The starting design is a 67-residue minibinder whose three helices lie against a bacterial ribose 5-phosphate isomerase B/allose 6-phosphate isomerase. All structures and binding effects described here are computed, not measured.

Target sequence: MKKIAFGCDHVGFILKEEILTHLAQRGIEVLDKGTWSGERTDYPRYASAVAQAVVAGEADGGILICGTGVGISITANKFAGIRAVVCSEPYSAQLSRQHNDTNVLAFGSRVVGLELAKMIVDAWLDAKFEGGRHLARVEAIKAIEMRDD

Starting binder: GISYDEFYKFQIKVEPEFVKNAKTPEEKILAVIEFKKFAKKYAEENGVEVSADLAQEIINRLQKLLQ

Folding the sequences together gives this model.
Amino acid sequence: MKKIAFGCDHVGFILKEEILTHLAQRGIEVLDKGTWSGERTDYPRYASAVAQAVVAGEADGGILICGTGVGISITANKFAGIRAVVCSEPYSAQLSRQHNDTNVLAFGSRVVGLELAKMIVDAWLDAKFEGGRHLARVEAIKAIEMRDD
Amino acid sequence: GISYDEFYKFQIKVEPEFVKNAKTPEEKILAVIEFKKFAKKYAEENGVEVSADLAQEIINRLQKLLQ
Repeated sequence: MKKIAFGCDHVGFILKEEILTHLAQRGIEVLDKGTWSGERTDYPRYASAVAQAVVAGEADGGILICGTGVGISITANKFAGIRAVVCSEPYSAQLSRQHNDTNVLAFGSRVVGLELAKMIVDAWLDAKFEGGRHLARVEAIKAIEMRDD
Repeated sequence: GISYDEFYKFQIKVEPEFVKNAKTPEEKILAVIEFKKFAKKYAEENGVEVSADLAQEIINRLQKLLQ
């Protein structure tokens, strides 16, 4: 991935500077979708902005942070074409890319510290979708998104 | 006991001290495992049971990366 859309609420904001610095050190361009201060806000706004950037092809993937990562990930998954995953350790992050072609990574500032967060991000960025037999499952997810009910 | 927010602030403050001397990816994984063991005990002692269970799951997953 060469370009990442980033979003967080005020709870996730405590990790923002270190994660953005880490991405820049890896040579990754960041589309910063907020938040921009520790002032109280609501995560669906930022999940939506990141999801839209990924769906439009403005970013190759997204990173979302809130208190647990759960709500911000749920919101992103409402957008067709998004496969968002919540990971609290790098093993799941790696497998999510390899097997499920995830394009949005989420985690919680209340769950992970700074170093673990960077390890999760690296595992997710370094892994690649394996294709093959996994492709059929990804296509089945896309088919569910095409439903009109 | 302590609140979940107090526990989370503890993690952000203390984790870097466990990791600061780790240089290789393996050393960083080991350091974070040791931090999570410490954090699990801290959570148990202060009545934050959900956080202790989550710490153990993270430890188990990190240990798989070393195998």

Residues numbered above 67 are the target's, and lower numbers are the binder's unless marked otherwise. Helix 1 runs past the target's Arg110 loop and brings Glu15 to the start of the helix at Leu114. Helix 2 covers Leu116 and Met119, while helix 3 reaches from Val111 across to Pro90 and Tyr91. Each mutant is compared with its parent, the best design so far.

The first mutant combines Gln11His, Glu15Gln, Ile58Ala and Leu65Ile. Gln11 grazes Arg110 and Val111, Glu15 hydrogen-bonds to the backbone of Leu114, Glu115 and Leu116, Ile58 rests on Ser88, and Leu65 covers Pro90 and Tyr91. Here's what the set does to this binder: it sharply lowers predicted affinity, leaving no reliable pose. A carboxylate suits the free amide groups at the start of a helix, so neutralizing Glu15 is one suspect among the four.

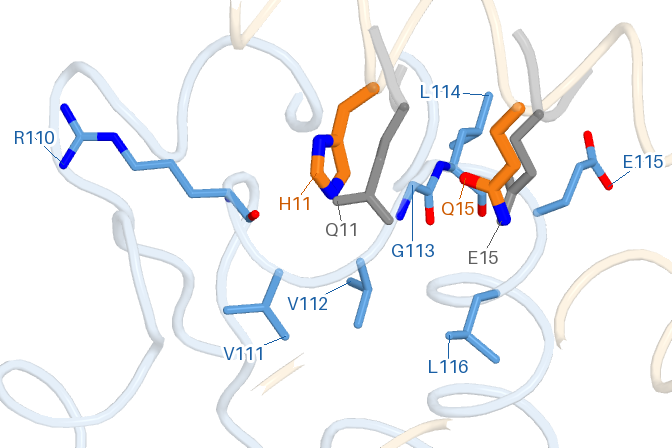
Glu15Gln and Gln11His beside target residues Arg110 to Leu116, with old side chains in gray, new ones in orange and the target in blue. The close-ups each come from a single predicted structure, whose polar contacts are dashed; the discussion ignores those that don't recur across predictions.

Phe7Leu alters a helix 1 residue with no stable target contact. Given this substitution, the model would expect greatly diminished binding, and the placement becomes uncertain. The contacts don't explain it, though the ring may support the binder's own fold.

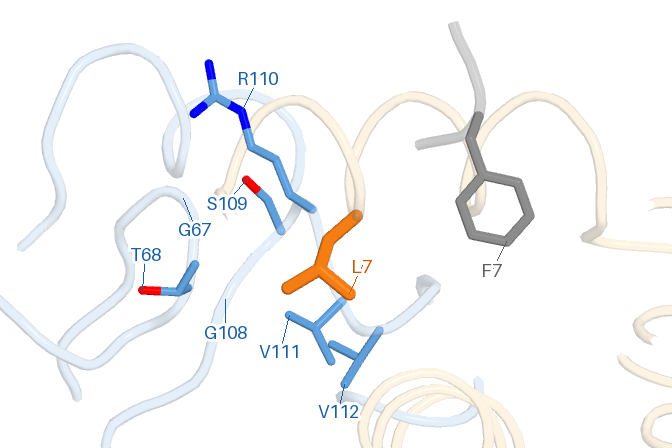
Phe7Leu, overlaid on the parent's pose, near target residues Ser109 to Val112.

Asp5Glu lengthens the side chain that forms a salt bridge with Arg110. Introduce it and what you get is a steep decline in predicted binding, with no dependable pose. The charge is unchanged, so reach or local helix geometry may matter.

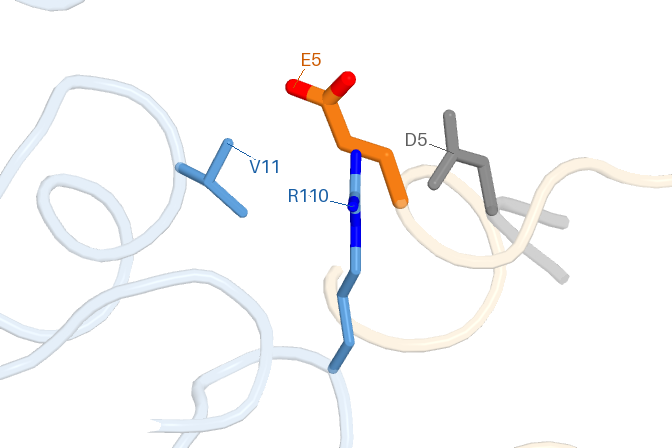
Asp5Glu, overlaid on the parent's pose, with the target's Val11 and Arg110.

Asp5Trp, Ile12Arg, Glu15Gln and Lys28Glu come together. Asp5 and Glu15 make the polar contacts just described, Ile12 sits against the target's Ile14, and Lys28 brushes Met119. The set lowers predicted affinity drastically, and the binder finds no clear position. Losing both acidic groups while putting a charge against a hydrophobic residue could each contribute.

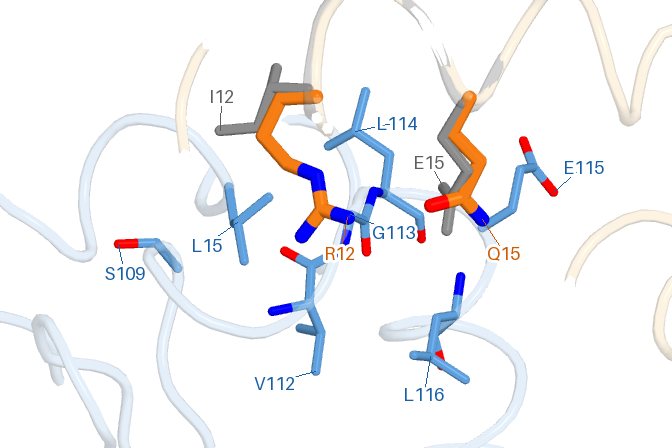
Glu15Gln and Ile12Arg, overlaid on the parent's pose, near the target's Leu15 and Gly113 to Leu116.

Next come Asp5Arg, Glu15Leu, Val19Trp and Lys36Tyr. Besides the two acidic residues, these replace Val19, which leans on Glu115, and Lys36, which hydrogen-bonds to the Val111 backbone. The model would expect much weaker binding and offers no trustworthy complex. Arg5 could repel Arg110, and a leucine side chain cannot accept Glu15's hydrogen bonds, but neither effect is isolated.

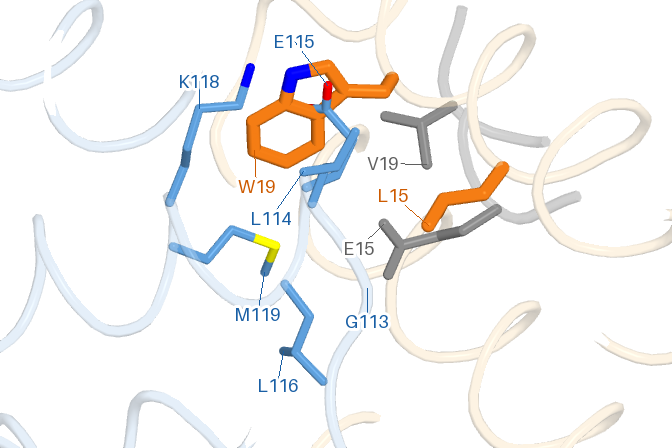
Glu15Leu and Val19Trp, overlaid on the parent's pose, beside target residues Gly113 to Leu116 and Met119.

Another mutant carries Tyr8Phe, Gln11Asn, Lys36Asp and Lys64Asn. Tyr8 lies against Arg110, Gln11 skims that same loop, Lys36 bonds to Val111, and Lys64 lies on Tyr91. What you get is a large drop in computed binding and an unresolved pose. Aspartate cannot donate a hydrogen bond to a backbone carbonyl as lysine can, which may be part of the cost.

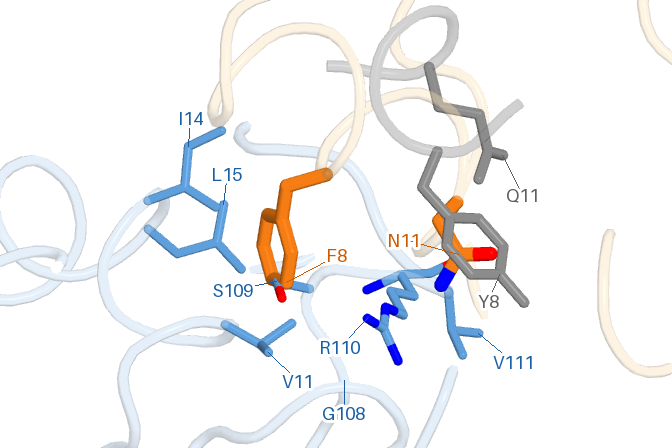
Tyr8Phe and Gln11Asn, overlaid on the parent's pose, near the target's Ile14, Arg110 and Val111.

Ile12Lys changes only the residue resting on the target's Ile14. Here's what it does: predicted affinity falls a long way, and no convincing pose remains. With the earlier arginine, this suggests that a positive charge is a poor match for this hydrophobic spot.

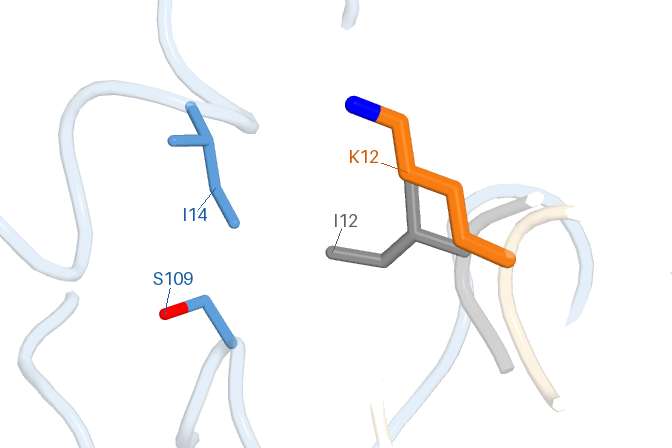
Ile12Lys with the target's Ile14 and Ser109.

Lys28Met removes the charge from a helix 2 residue that only grazes Met119. Given this, the model would expect severely diminished binding, and it cannot place the binder with confidence. So light a contact doesn't account for the result.

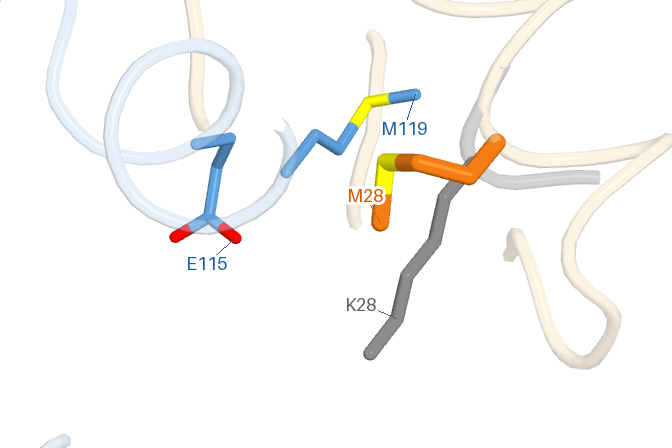
Lys28Met with the target's Glu115 and Met119.

Arg61Trp replaces the helix 3 side chain lying along Glu89 and Tyr91. Introduce it and predicted binding declines steeply, again without a settled pose. A flexible, positive arginine probably suits the neighborhood of Glu89 better than a rigid, neutral ring does.

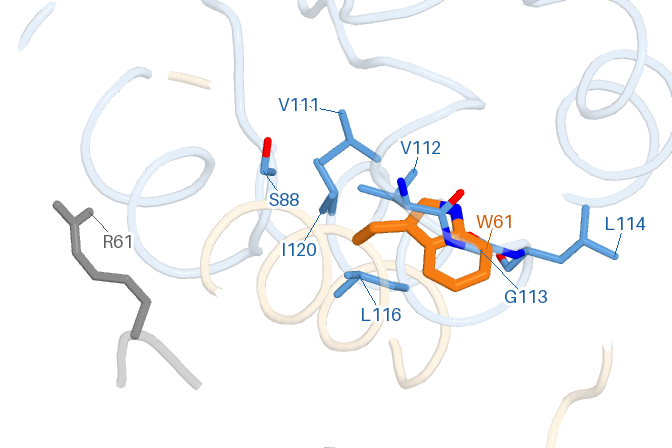
Arg61Trp, overlaid on the parent's pose, near the target's Ser88, Val111 and Leu116.

Asp5Tyr, Tyr8Gln, Ile29Leu and Leu62Met alter both residues engaging Arg110, along with Ile29 on Met119 and Leu62 on Pro90. Together they greatly lower predicted affinity, and the docking is uncertain. The latter two are conservative, so stripping Arg110 of its partners is the likelier cause, though an unproven one.

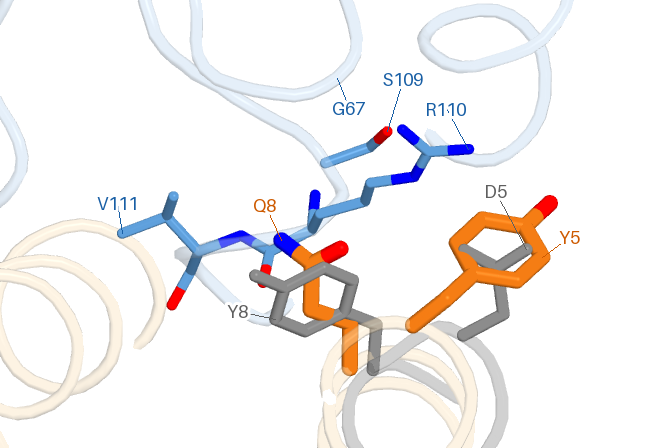
Tyr8Gln and Asp5Tyr, overlaid on the parent's pose, beside target residues Ser109 to Val111.

Asp5Leu, Tyr8Trp, Glu15Val and Ile58Ala touch the Arg110 contacts, the backbone hydrogen bonds at Leu114 to Leu116, and the packing on Ser88. The model would expect far poorer binding, with no reliable arrangement. Nonpolar side chains at 5 and 15 cannot stand in for carboxylates, which plausibly contributes.

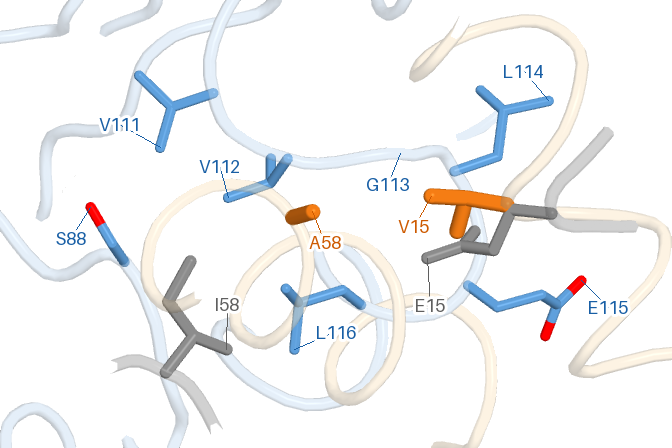
Glu15Val and Ile58Ala, overlaid on the parent's pose, near the target's Ser88 and Gly113 to Leu116.

Pro25Phe changes a residue near the start of helix 2 that has no lasting target contact. Introduce it and what you get is a large improvement in predicted binding, so this mutant becomes the parent. Phe25 touches Met119 only lightly, while Lys28 now packs against that methionine and Val32 loses it. A hydrophobic side chain may help helix 2 settle over Met119, or removing proline may itself matter; the new contacts alone seem small for such a gain.

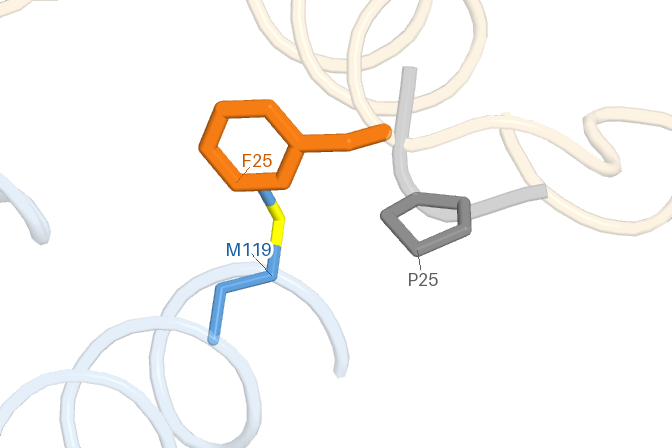
Pro25Phe with the target's Met119.

Gln11Lys replaces a glutamine that, in this parent, hydrogen-bonds to the Arg110 backbone. Here's what it does: it sharply lowers predicted affinity. Lys11 keeps the hydrogen bond and Pro16 gains contact with Glu115, but Ile12 leaves Leu114 and Arg61 loses a hydrogen bond to Ser92. A positive charge beside Arg110 may unsettle the wider fit.

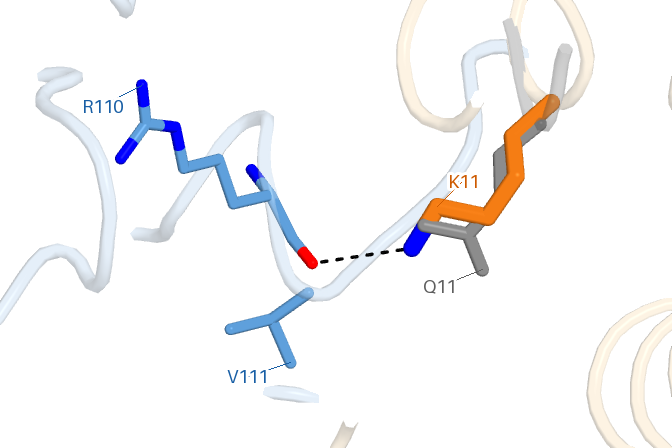
Gln11Lys with the target's Arg110 and Val111.

Leu62Lys changes the leucine sitting on Pro90. Given this substitution, the model would expect much diminished binding. Lys62 makes no stable contact, Phe25 now meets Pro90, and Leu54 takes over Ser88 from Ile58. The binder appears to shift, probably because a charged side chain is a poor cover for the proline ring.

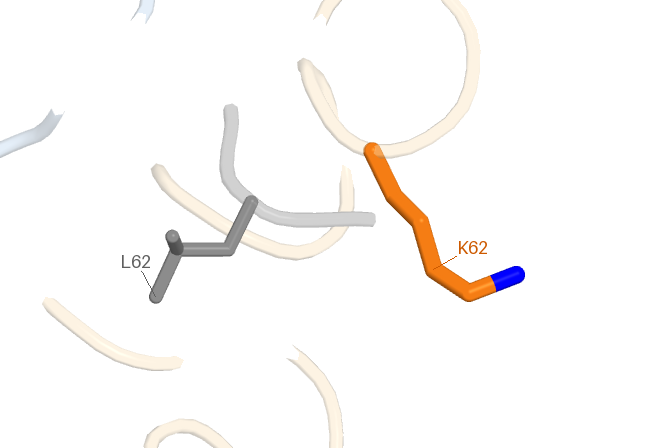
Leu62Lys, with the parent overlaid on the new pose and no target residue close enough to draw.

Lys64Leu alters a lysine that lay on Tyr91 at the start but has no persistent contact in this parent. Introduce it and predicted binding improves, and the substitution is carried forward with Pro25Phe. Leu64 packs against Tyr91, presumably offering the aromatic ring a steadier nonpolar surface than a mobile lysine does.

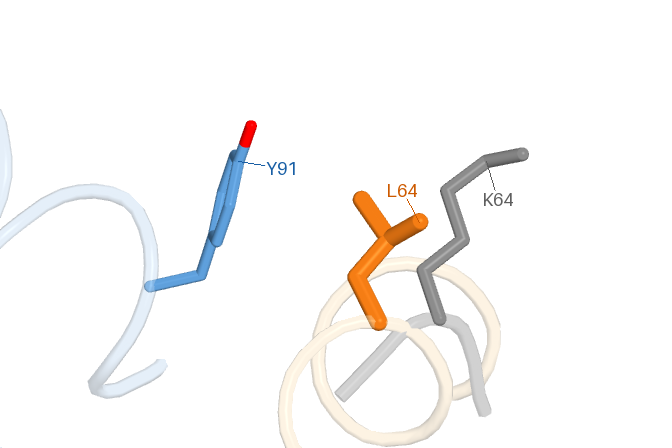
Lys64Leu with the target's Tyr91.

Ile29Ala, Val32Leu, Val48Phe and Leu54Gln follow. Ile29 lies on Met119, Val32 on Leu116 and Leu54 on Val111, while Val48 sits in a loop without a regular target contact. The set raises predicted affinity, and all four join the parent. Leu32 spans Leu116 and Met119, Ala29 merely brushes Met119, Gln54 stays on Val111, and Phe48 still has no steady partner. Ile58 gains Leu116, while Ile12 loses Gly113 and Lys28 its packing on Met119. Shrinking position 29 may make room for the longer leucine, but no single substitution can be credited.

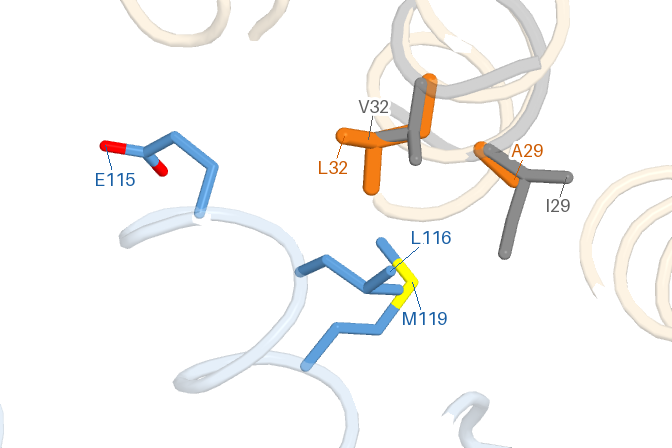
Val32Leu and Ile29Ala with the target's Glu115, Leu116 and Met119.

Tyr8Ala, Glu15Arg, Phe25Glu and Lys28Leu are tried together. Tyr8 lies on Arg110, Glu15 holds the backbone at the start of the target helix, Phe25 now sits firmly on Met119, and Lys28 just reaches it. The model would expect greatly weakened binding and gives no credible pose. Reversing the charge at 15, removing the ring at 8 and placing an acid against methionine are all plausible costs.

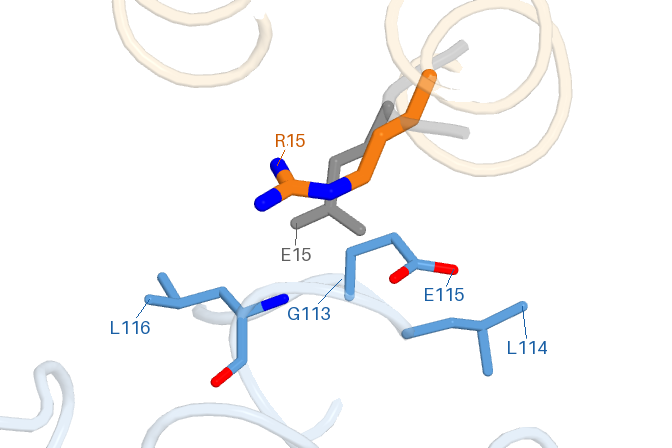
Glu15Arg, overlaid on the parent's pose, beside target residues Gly113 to Leu116.

Another mutant combines Pro16Lys, Phe25Met, Leu32Ile and Arg61His. Pro16 grazes Leu114 and Glu115, Phe25 and Leu32 share Met119, Leu32 also covers Leu116, and Arg61 lies along Glu89 and Tyr91 while hydrogen-bonding to Ser92. What you get is a heavy loss of predicted binding and an ill-defined complex. Histidine, like the earlier tryptophan, lacks arginine's reach and reliable charge, although the other substitutions may share the blame.

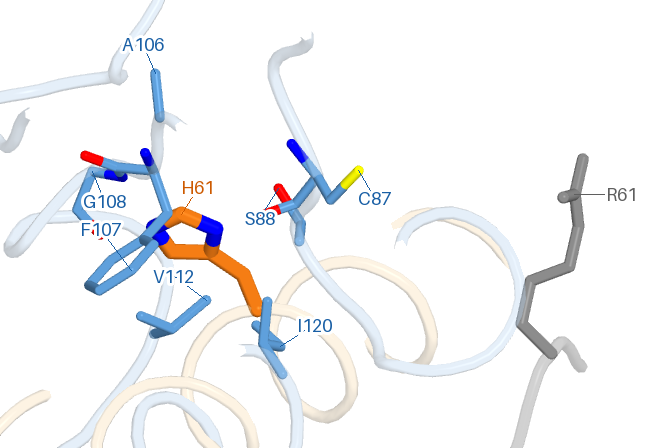
Arg61His, overlaid on the parent's pose, near the target's Cys87, Ser88 and Val112.

Phe25Leu exchanges the ring on Met119 for an aliphatic side chain. Here's what it does: it keeps predicted affinity about the same, and the parent retains Phe25. Leu25 still packs against Met119, though Leu65 loses Tyr91. Hydrophobic bulk therefore seems to matter more here than aromaticity.

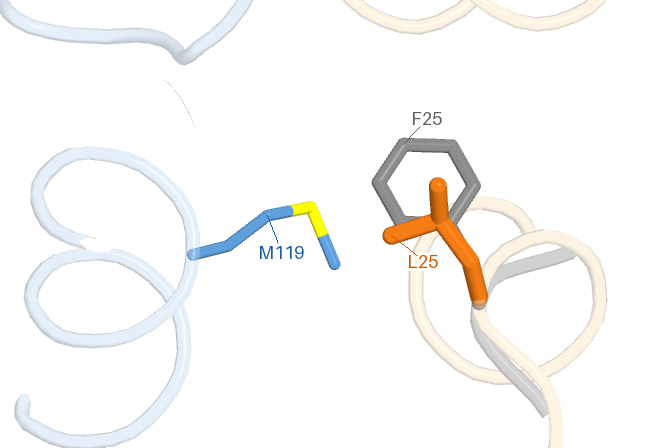
Phe25Leu with the target's Met119.

The best design overall carries Pro25Phe, Ile29Ala, Val32Leu, Val48Phe, Leu54Gln and Lys64Leu. It is predicted to bind far better than the start, with a confidently modelled interface.

Final binder: GISYDEFYKFQIKVEPEFVKNAKTFEEKALALIEFKKFAKKYAEENGFEVSADQAQEIINRLQLLLQ

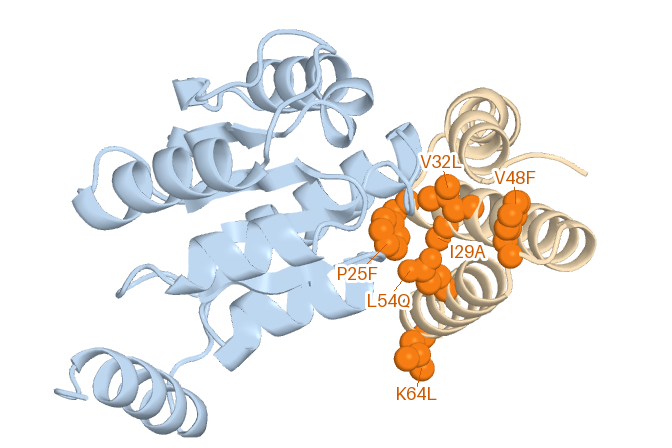
The final complex, with the target in pale blue, the binder in pale orange and side chains that differ from the start as orange spheres.

Against this target, the predictions favor hydrophobic cover on two patches. Leu116 and Met119 take phenylalanine or leucine at binder position 25, with Leu32 and Ile58 alongside. Pro90 and Tyr91 take leucines at 62, 64 and 65. On helix 1, Ile12 meets the target's Ile14, Leu15 and Leu114, Tyr8 lies on Arg110, and Val19 rests on Glu115.

The favored polar groups are Glu15 for the backbone of Leu114 to Leu116, Lys36 for the Val111 backbone, and Arg61 beside Glu89 and Ser92. Every mutant that changed Glu15 or Lys36 fared much worse, though neither was changed alone. The predictions argue against lysine at 11, 12 or 62 and against tryptophan at 61. They also favor leaving Asp5, Phe7 and Lys28 alone: none is a main contact in the final complex, yet a modest substitution at each sharply reduced the starting design's computed binding.